The target is a GAF domain-containing protein from Roseobacteraceae, possibly represented here by a single domain.

Target sequence: MTDTTQVLAKFTNSLSAATSEEGAFDALCTLIKATVGAKLFTIMSSDTDVMVSRRAYTDDAVNYPTSGEKPIKLDRWFDQVLTRQEAFVSNTLADIDTVFPDAELIGKLGCGSVVNLPLIVGGKVIATMNILHEEGYYTPERVALIHDKLRLPAMATCAVAMLLRD

Starting minibinder: MSEPSDEERLERRRLRRLLLRVMRRFVEAEESSPGGELSDEDYAEFSREIDEIMEEVRRRFRRGRR

The predicted pose of the binder on its target:
Amino acid sequence: MTDTTQVLAKFTNSLSAATSEEGAFDALCTLIKATVGAKLFTIMSSDTDVMVSRRAYTDDAVNYPTSGEKPIKLDRWFDQVLTRQEAFVSNTLADIDTVFPDAELIGKLGCGSVVNLPLIVGGKVIATMNILHEEGYYTPERVALIHDKLRLPAMATCAVAMLLRD
Amino acid sequence: MSEPSDEERLERRRLRRLLLRVMRRFVEAEESSPGGELSDEDYAEFSREIDEIMEEVRRRFRRGRR
């Protein structure tokens, strides 16, 4: 608890000092890795008014580069995360494979668990924070930490990123 | 790319300051809370403040920068 609070204070200072969208998300990525943990961290920006999304940030540009906008697929993940606004949590590569076409690459990166956290403004999902780690990593305790202490920082980061975007 | 107006620049700075102020208060409240857990009421208040600022950011600076 004390560790998380000290890291939150450091994050707030880093966010305050950010001069670019990437710098803002770098601060959030650092916070996430120092608290709940992640081997892979990305932000998908979503606009459900026009049904497009794009990878706005990545900590692994080689395997998961940022992207232009592409259509949102209307699948069970879309229903859960973007419509019902519920986090998606999976702790096995097999379950990930039922939803994500890139499960083989995820496995090669040493990952087998994922959290996709919807970030909601005015009743609409504007982005998802996506974090991945080894199989079994995102326990109920870690998921609770995300909801209780990391969701508001993630929302704030998205706002700062929009204000720094040209 | 068009340059933002002076009014737009001032408004971006104002909204950023408001947001960071809420974040600093959130961190301070976390530090002061027994067991490091905010009450549901305090958490909801911070969540509302951030949501209101973000709604204003989206309203004024919506996507579609062209």
């Amino acid at each position: 608890m004390t560790d998380t609070t000290q890291v939150l204070a450091k994050f707030t200072n880093s966010l305050s000092a950010a001069t670019s969208e990437e710098g803002a998300f770098d601060a959030l990525c650092t916070l996430i890795k120092a608290t709940v943990g992640a081997k892979l961290f990305t932000i998908m920006s979503s606009d459900t008014d026009v049904m497009v999304s794009r990878r706005a940030y990545t900590d692994d540009a080689v395997n998961y580069p940022t992207s232009g906008e592409k259509p949102i697929k209307l699948d069970r993940w879309f229903d859960q995360v973007l419509t019902r606004q519920e986090a998606f949590v999976s702790n096995t590569l097999a379950d990930i494979d039922t939803v994500f076409p890139d499960a083989e690459l995820i496995g090669k990166l040493g990952c087998g668990s994922v959290v996709n956290l919807p970030l909601i403004v005015g009743g609409k999902v504007i982005a998802t924070m996506n974090i991945l780690h080894e199989e079994g990593y995102y326990t109920p305790e870690r998921v609770a930490l995300i909801h209780d202490k990391l969701r508001l920082p993630a929302m704030a980061t998205c706002a700062v990123a929009m204000l720094l975007r040209d | 790319m068009s340059e933002p107006s002076d009014e737009e620049r001032l408004e971006r700075r104002r909204l950023r300051r408001l947001l960071l102020r809420v974040m600093r208060r959130f961190v301070e409240a976390e530090e002061s809370s027994p067991g490091g857990e905010l009450s549901d009421e305090d958490y909801a208040e911070f969540s509302r403040e951030i949501d209101e600022i973000m709604e204003e950011v989206r309203r004024r600076f919506r996507r579609g920068r062209r």

All structures are predicted, and every outcome is a computed assessment of the modelled interface rather than a measurement.

R16L+S47D is predicted to be harmless, and the starting design remains the incumbent. Binder Arg16, in the first helix, hydrogen-bonds to the backbone of target Leu15, Ser16 and Ala18; leucine cannot make these bonds and rests against target Val160 instead. In the second helix, binder Asp47 turns a hydrogen bond with target Arg151 into a salt bridge. The loss and gain may cancel, or both may matter little.

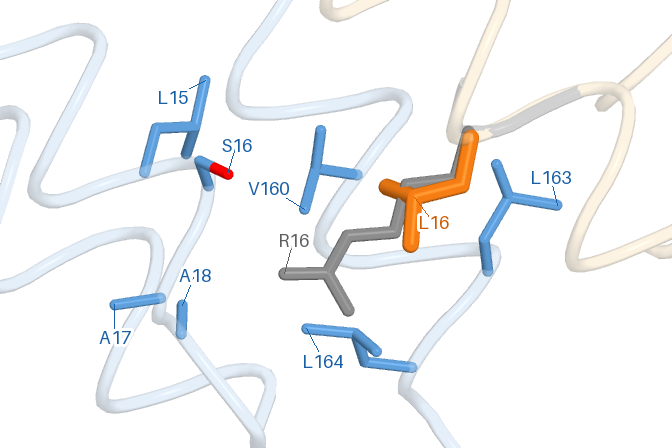
R16L near target Leu15, Ser16, Ala18 and Val160, with the old side chain in gray, the new one in orange and target residues in blue. The close-ups each come from a single predicted structure, whose polar contacts are dashed; the discussion ignores those that don't recur across predictions.

L19E+E31L is predicted to be very harmful. Binder Leu19 lies against target Ala156 and Ala159, whereas glutamate meets Val160 in a shifted pose. Binder position 31 loses target Thr5, and binder Arg12 loses target Met162 and Leu163. Placing a charge on a nonpolar surface is a plausible cause, although the two changes are not separated.

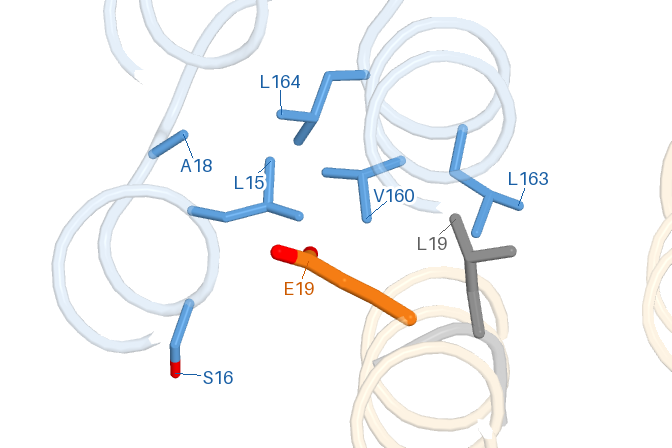
L19E near target Val160, Leu163 and Leu164, with the old binder superimposed on the new pose.

The prediction for L20H+R24H is neutral. Histidine at binder position 20 keeps the leucine's contact with target Ser16 but not with target Leu15. At binder position 24, it gives up the arginine's hydrogen bond to the same serine and finds no lasting partner, which suggests that this bond is dispensable.

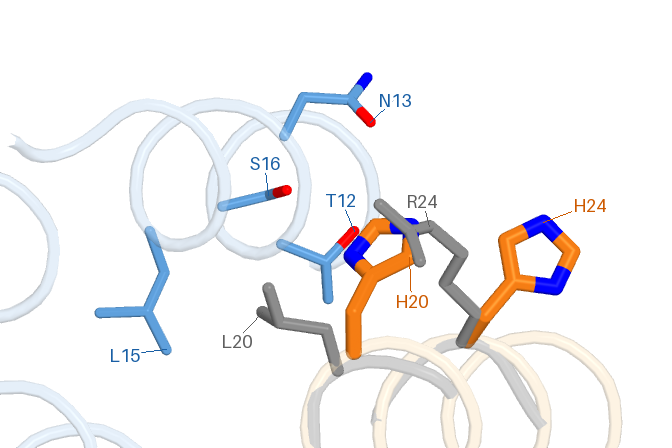
L20H+R24H beside target Thr12, Asn13, Leu15 and Ser16.

E31L+I50L is also predicted to be harmless and is not adopted. Binder Leu31 touches target Thr5, as the glutamate does. Binder Leu50, in the second helix, stays on target Leu152 while exchanging Met155 for Ala156, so the patch remains covered by an aliphatic side chain of the same size.

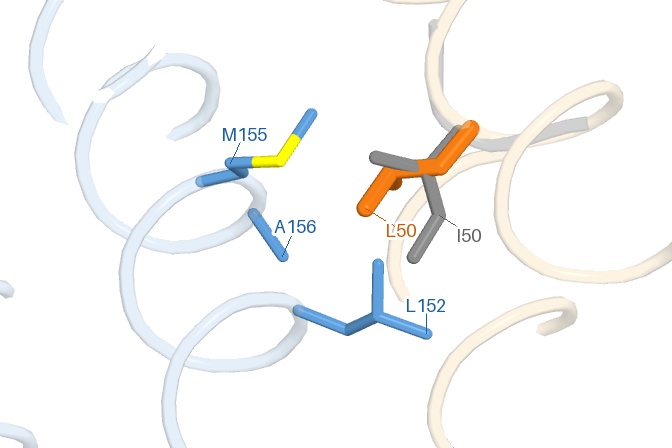
I50L with target Leu152, Met155 and Ala156.

M23L+F26S is predicted to be harmful. Binder Phe26, in the first helix, covers target Leu152 and Pro153, but the small, polar serine only grazes Leu152. Binder Leu23 keeps target Ala156 and trades Pro153 for Phe11 and Thr12, while binder Arg16 loses its bonds to the backbone of target Leu15 and Ser16. Uncovering the hydrophobic patch may explain the decline, though either change could contribute.

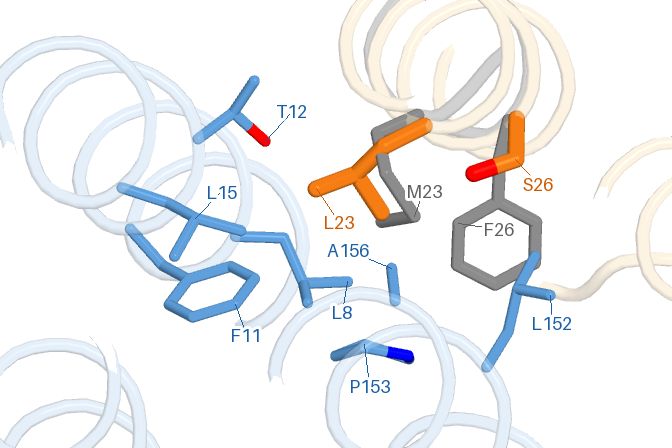
M23L+F26S among target Phe11, Thr12, Leu152, Pro153 and Ala156.

E30Q+D51V makes no appreciable difference to the prediction. Binder Gln30 remains against target Lys149 without the glutamate's salt bridge. Binder Val51 cannot reproduce the aspartate's hydrogen bond to the backbone of target Gly122 and only brushes that region. Neither polar interaction appears essential.

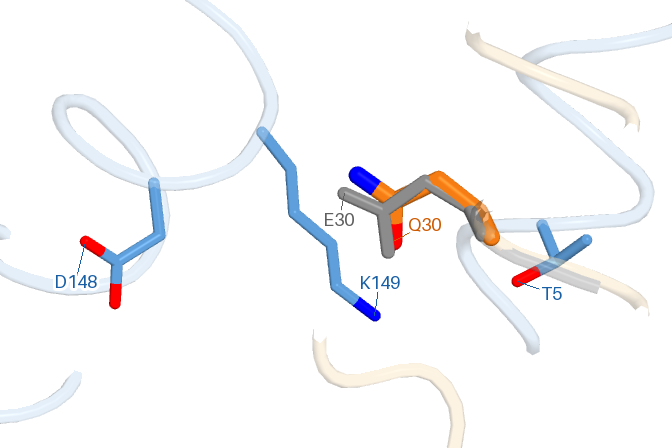
E30Q near target Thr5, Asp148 and Lys149.

R24S+R63K is predicted to be harmless, leaving the incumbent in place. The short binder Ser24 loses the hydrogen bond to target Ser16 and scarcely reaches Thr12, again suggesting that the bond adds little. Binder position 63 lies in a loop and has no persistent contact with the target as either arginine or lysine.

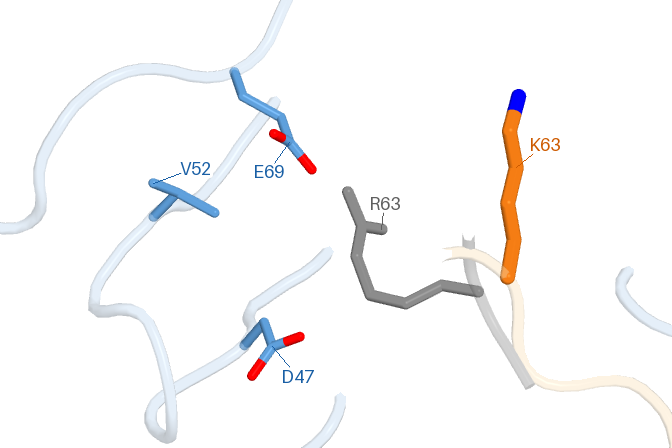
R63K with target Asp47, Val52 and Glu69.

L20I+I50L is predicted to be helpful, and this variant becomes the incumbent. Binder Ile20 retains the contacts with target Leu15 and Ser16, while binder Leu50 keeps target Leu152 and Met155 and adds Ala156. The gain comes despite lost hydrogen bonds from binder Arg12 and Arg24 to target Met162 and Ser16, respectively. Both changes alter branching without altering size, so a closer fit is a reasonable inference. I50L brings no gain when paired with E31L, however, and cannot be credited alone.

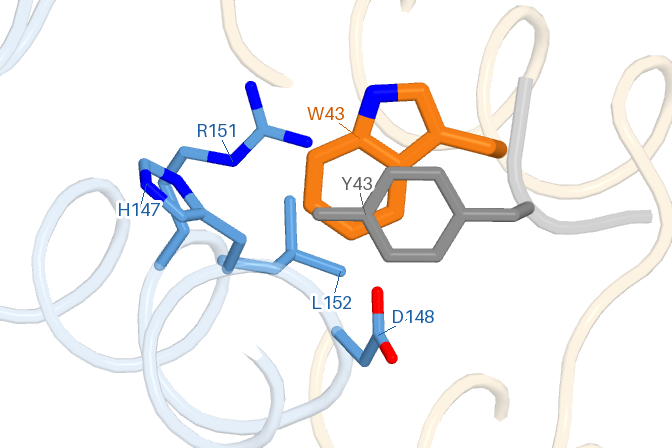
Y43W beside target His147, Asp148, Arg151 and Leu152.



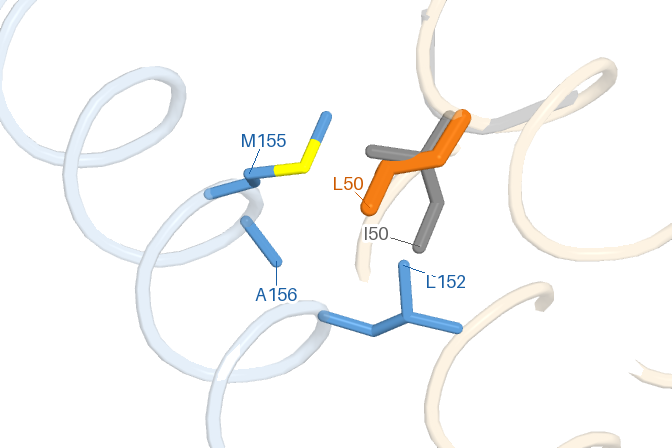
I50L against target Leu152, Met155 and Ala156.

Just before that variant, and compared with the starting design, L19Y+Y43W is predicted to be severely harmful and is discarded. Binder Tyr43, in the second helix, hydrogen-bonds to target Arg151 and the backbone of His147; tryptophan still lies against Arg151 and Leu152 but makes neither bond. Binder Tyr19 keeps target Ala159 and exchanges Ala156 for Leu163. The missing hydroxyl at position 43 and the added bulk at position 19 are both plausible causes.

Against the incumbent carrying L20I+I50L, L50W+R66N is predicted to be very harmful. Binder Trp50 touches the same target residues as leucine, and binder Asn66, in the terminal loop, loses only a glancing contact with target Asp47. These local contacts do not explain the result. Elsewhere, binder Arg16 loses its backbone bonds to target Leu15, Ser16 and Ala18, so the large indole may disturb how the helices sit on the target.

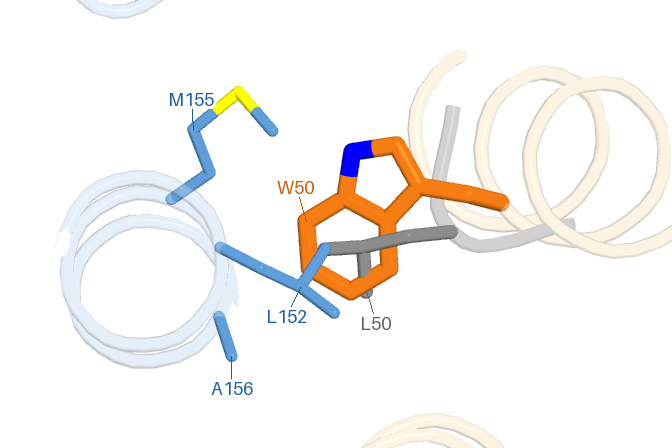
L50W with target Leu152, Met155 and Ala156.

R16H+M54F is predicted to be helpful, and both changes pass into the incumbent. Binder Met54, in the second helix, contacts target Val121, Met155 and Ala159; phenylalanine keeps these and extends to Ile126, Cys158 and Met162. Its ring appears to fill a hydrophobic hollow between the target's strands and helix. Binder His16 retains a hydrogen bond to the backbone of target Leu15 and leans on Val160. The broader packing at position 54 is an attractive explanation, but its effect is not isolated.

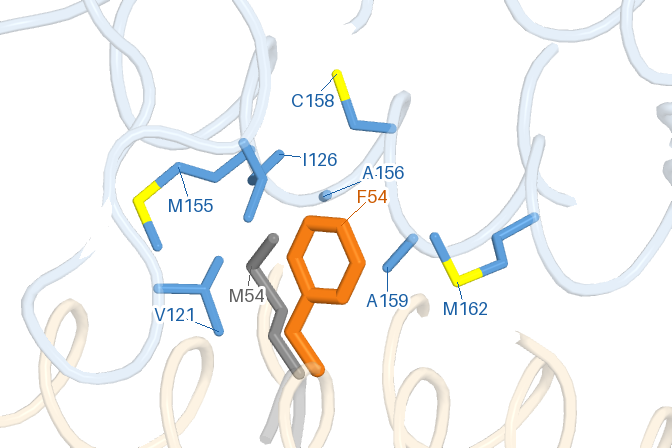
M54F among target Val121, Ile126, Met155, Cys158, Ala159 and Met162.

F26M+F61M is predicted to be harmless and is not carried forward. Binder Met26 covers target Leu152 and Pro153 as phenylalanine does, and binder position 61 moves from target Leu163 to Met162. Taken with the serine variant, this suggests that position 26 needs hydrophobic bulk more than an aromatic ring.

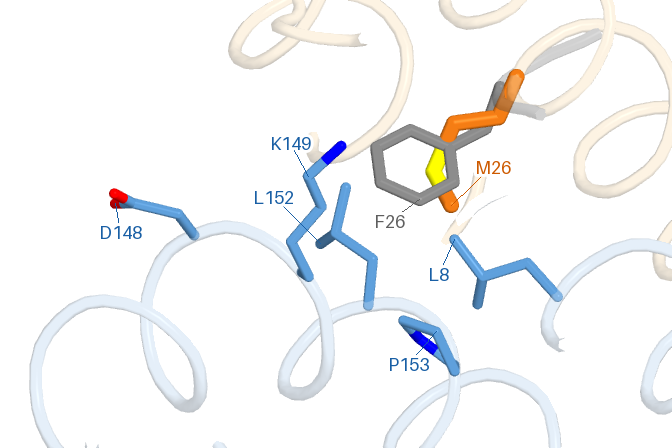
F26M near target Leu8, Lys149, Leu152 and Pro153.

A neutral prediction also follows from R58I+F61M. Binder Ile58 keeps the arginine's contacts with target Val121 and Met162 but loses Ile126, while binder Met61 touches target Met162 and Leu163. The arginine probably serves mainly through the nonpolar part of its side chain, which isoleucine can replace.

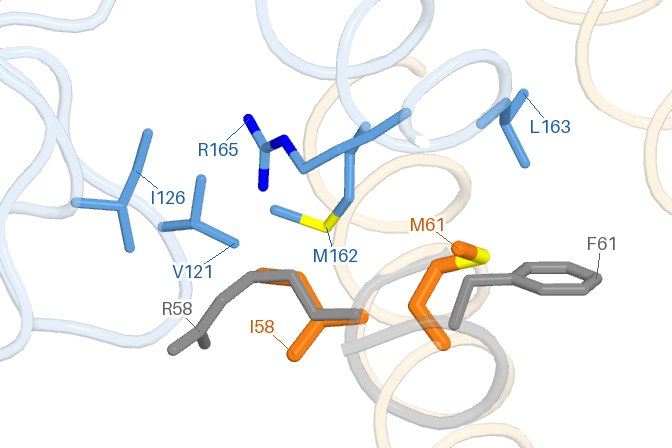
R58I+F61M with target Val121, Ile126, Met162 and Leu163.

L19F+I20S is predicted to be strongly harmful. Binder Phe19 keeps target Ala159 and Val160 and adds Leu163, whereas binder Ser20 keeps target Ser16 but loses target Leu15. Hydrogen bonds from binder Arg24 to target Asn13 and from binder Ser47 to target Arg151 also disappear. Glutamate, tyrosine and phenylalanine at position 19 all accompany large declines, suggesting a site suited to a medium aliphatic side chain, although each comes with a second change.

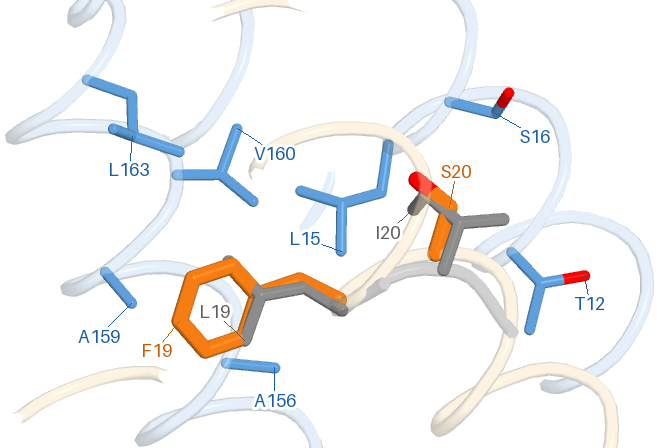
L19F+I20S near target Leu15, Ser16, Ala159, Val160 and Leu163.

E30Q+E55A is predicted to be harmless. Binder Gln30 again replaces the salt bridge to target Lys149 with simple contact. Binder Glu55 lies along target Val121 and Gly122, and alanine hardly reaches the valine. Both acidic side chains therefore seem replaceable.

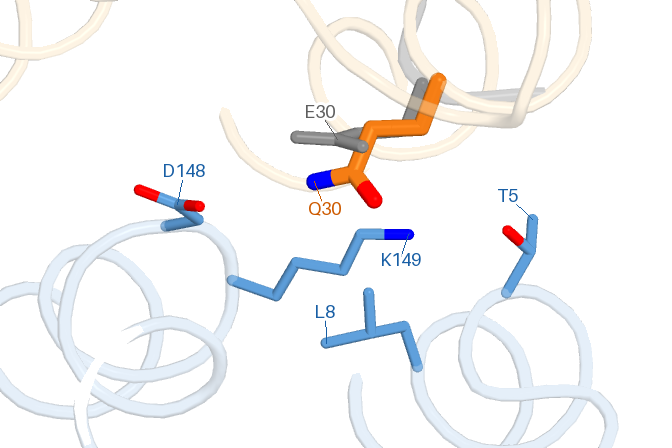
E30Q beside target Thr5, Leu8, Asp148 and Lys149.

With E30L+S47D, the prediction stays level with the incumbent. Binder Leu30 rests on target Lys149 without pairing with its charge, while binder Asp47 forms a salt bridge with target Arg151 and touches Leu152. As in the earlier S47D variant, the new charge pair brings no evident net benefit.

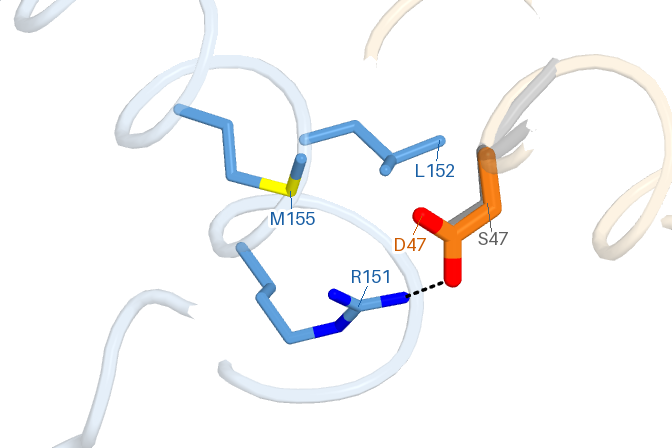
S47D with target Arg151, Leu152 and Met155.

F26Y+E31T is predicted to be harmless, and the incumbent stands. Binder Tyr26 preserves the packing on target Leu152 and Pro153 and adds a hydrogen bond to the backbone of target Asp148, a residue that binder Tyr43 no longer packs against. Binder Thr31 still meets target Thr5. The result fits the view that nonpolar coverage matters most at position 26.

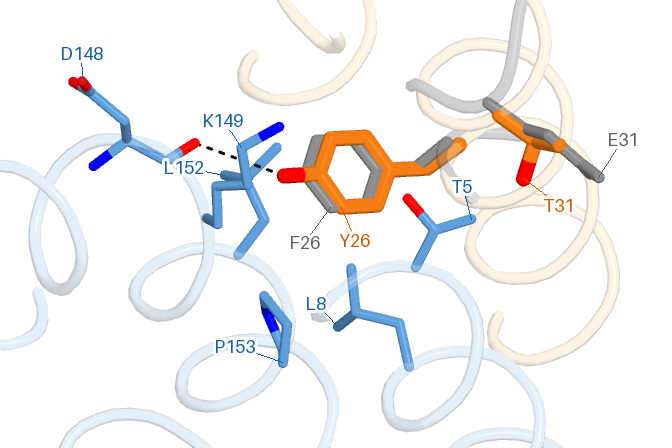
F26Y+E31T near target Thr5, Asp148, Leu152 and Pro153.

R12K+M23Y is predicted to be harmful. Binder Lys12 touches target Leu163 but lacks the arginine's hydrogen bond to its backbone. Binder Tyr23 adds target Phe11, Thr12 and Leu152 to the methionine's contacts, yet the pose shifts, separating binder Phe26 from target Pro153 and binder Val27 from target Leu8. The ring may gain its contacts at its neighbors' expense, though the lost bond could also contribute.

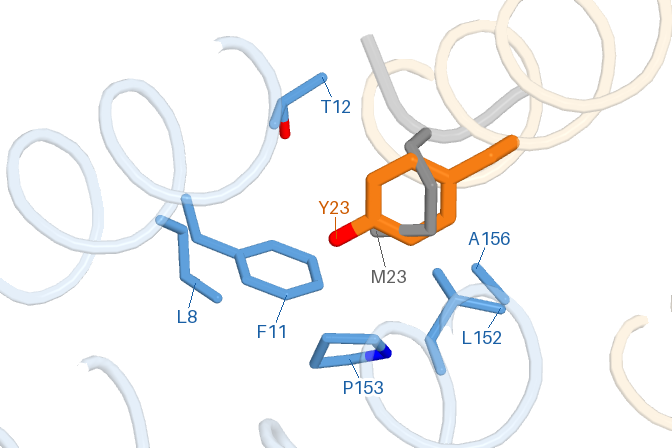
M23Y among target Phe11, Thr12, Leu152, Pro153 and Ala156.

The best design overall carries R16H+L20I+I50L+M54F. It is predicted to improve on the starting design, and its interface is modelled with confidence.

Final sequence: MSEPSDEERLERRRLHRLLIRVMRRFVEAEESSPGGELSDEDYAEFSRELDEIFEEVRRRFRRGRR

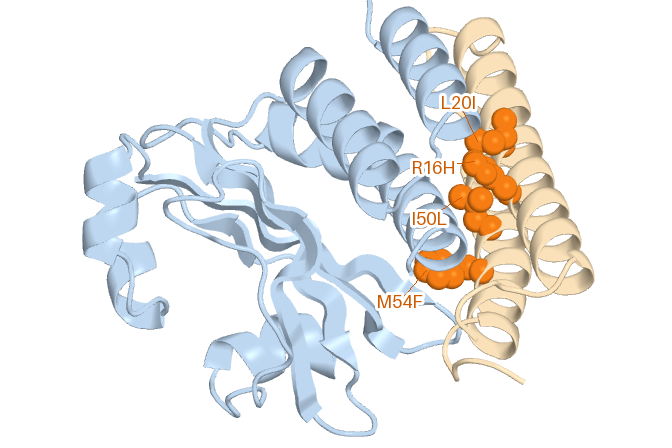
The whole final complex, with the target in pale blue, the binder in pale orange and the side chains of R16H+L20I+I50L+M54F as orange spheres.

The predictions favor a binder whose two helices lay well-fitted hydrophobic side chains along the target helix from Leu152 to Leu163. On the binder, this means leucine at 19 and 50, methionine at 23, a large, mostly nonpolar residue at 26, and phenylalanine at 54 reaching toward target Val121 and Ile126. Binder His16 and Ile20 suit the region around target Leu15, while binder Arg12 and Tyr43 supply hydrogen bonds to the target backbone that seem worth keeping. Binder positions 24, 30, 31, 47, 51, 55, 58 and 61 tolerate the replacements tried, and peripheral salt bridges show no clear benefit. Because the changes come in pairs, individual preferences remain inferences. With that limit, the predictions disfavor charged or aromatic residues at binder position 19, serine at 20 or 26, leucine or tyrosine at 23, and tryptophan at 43 or 50.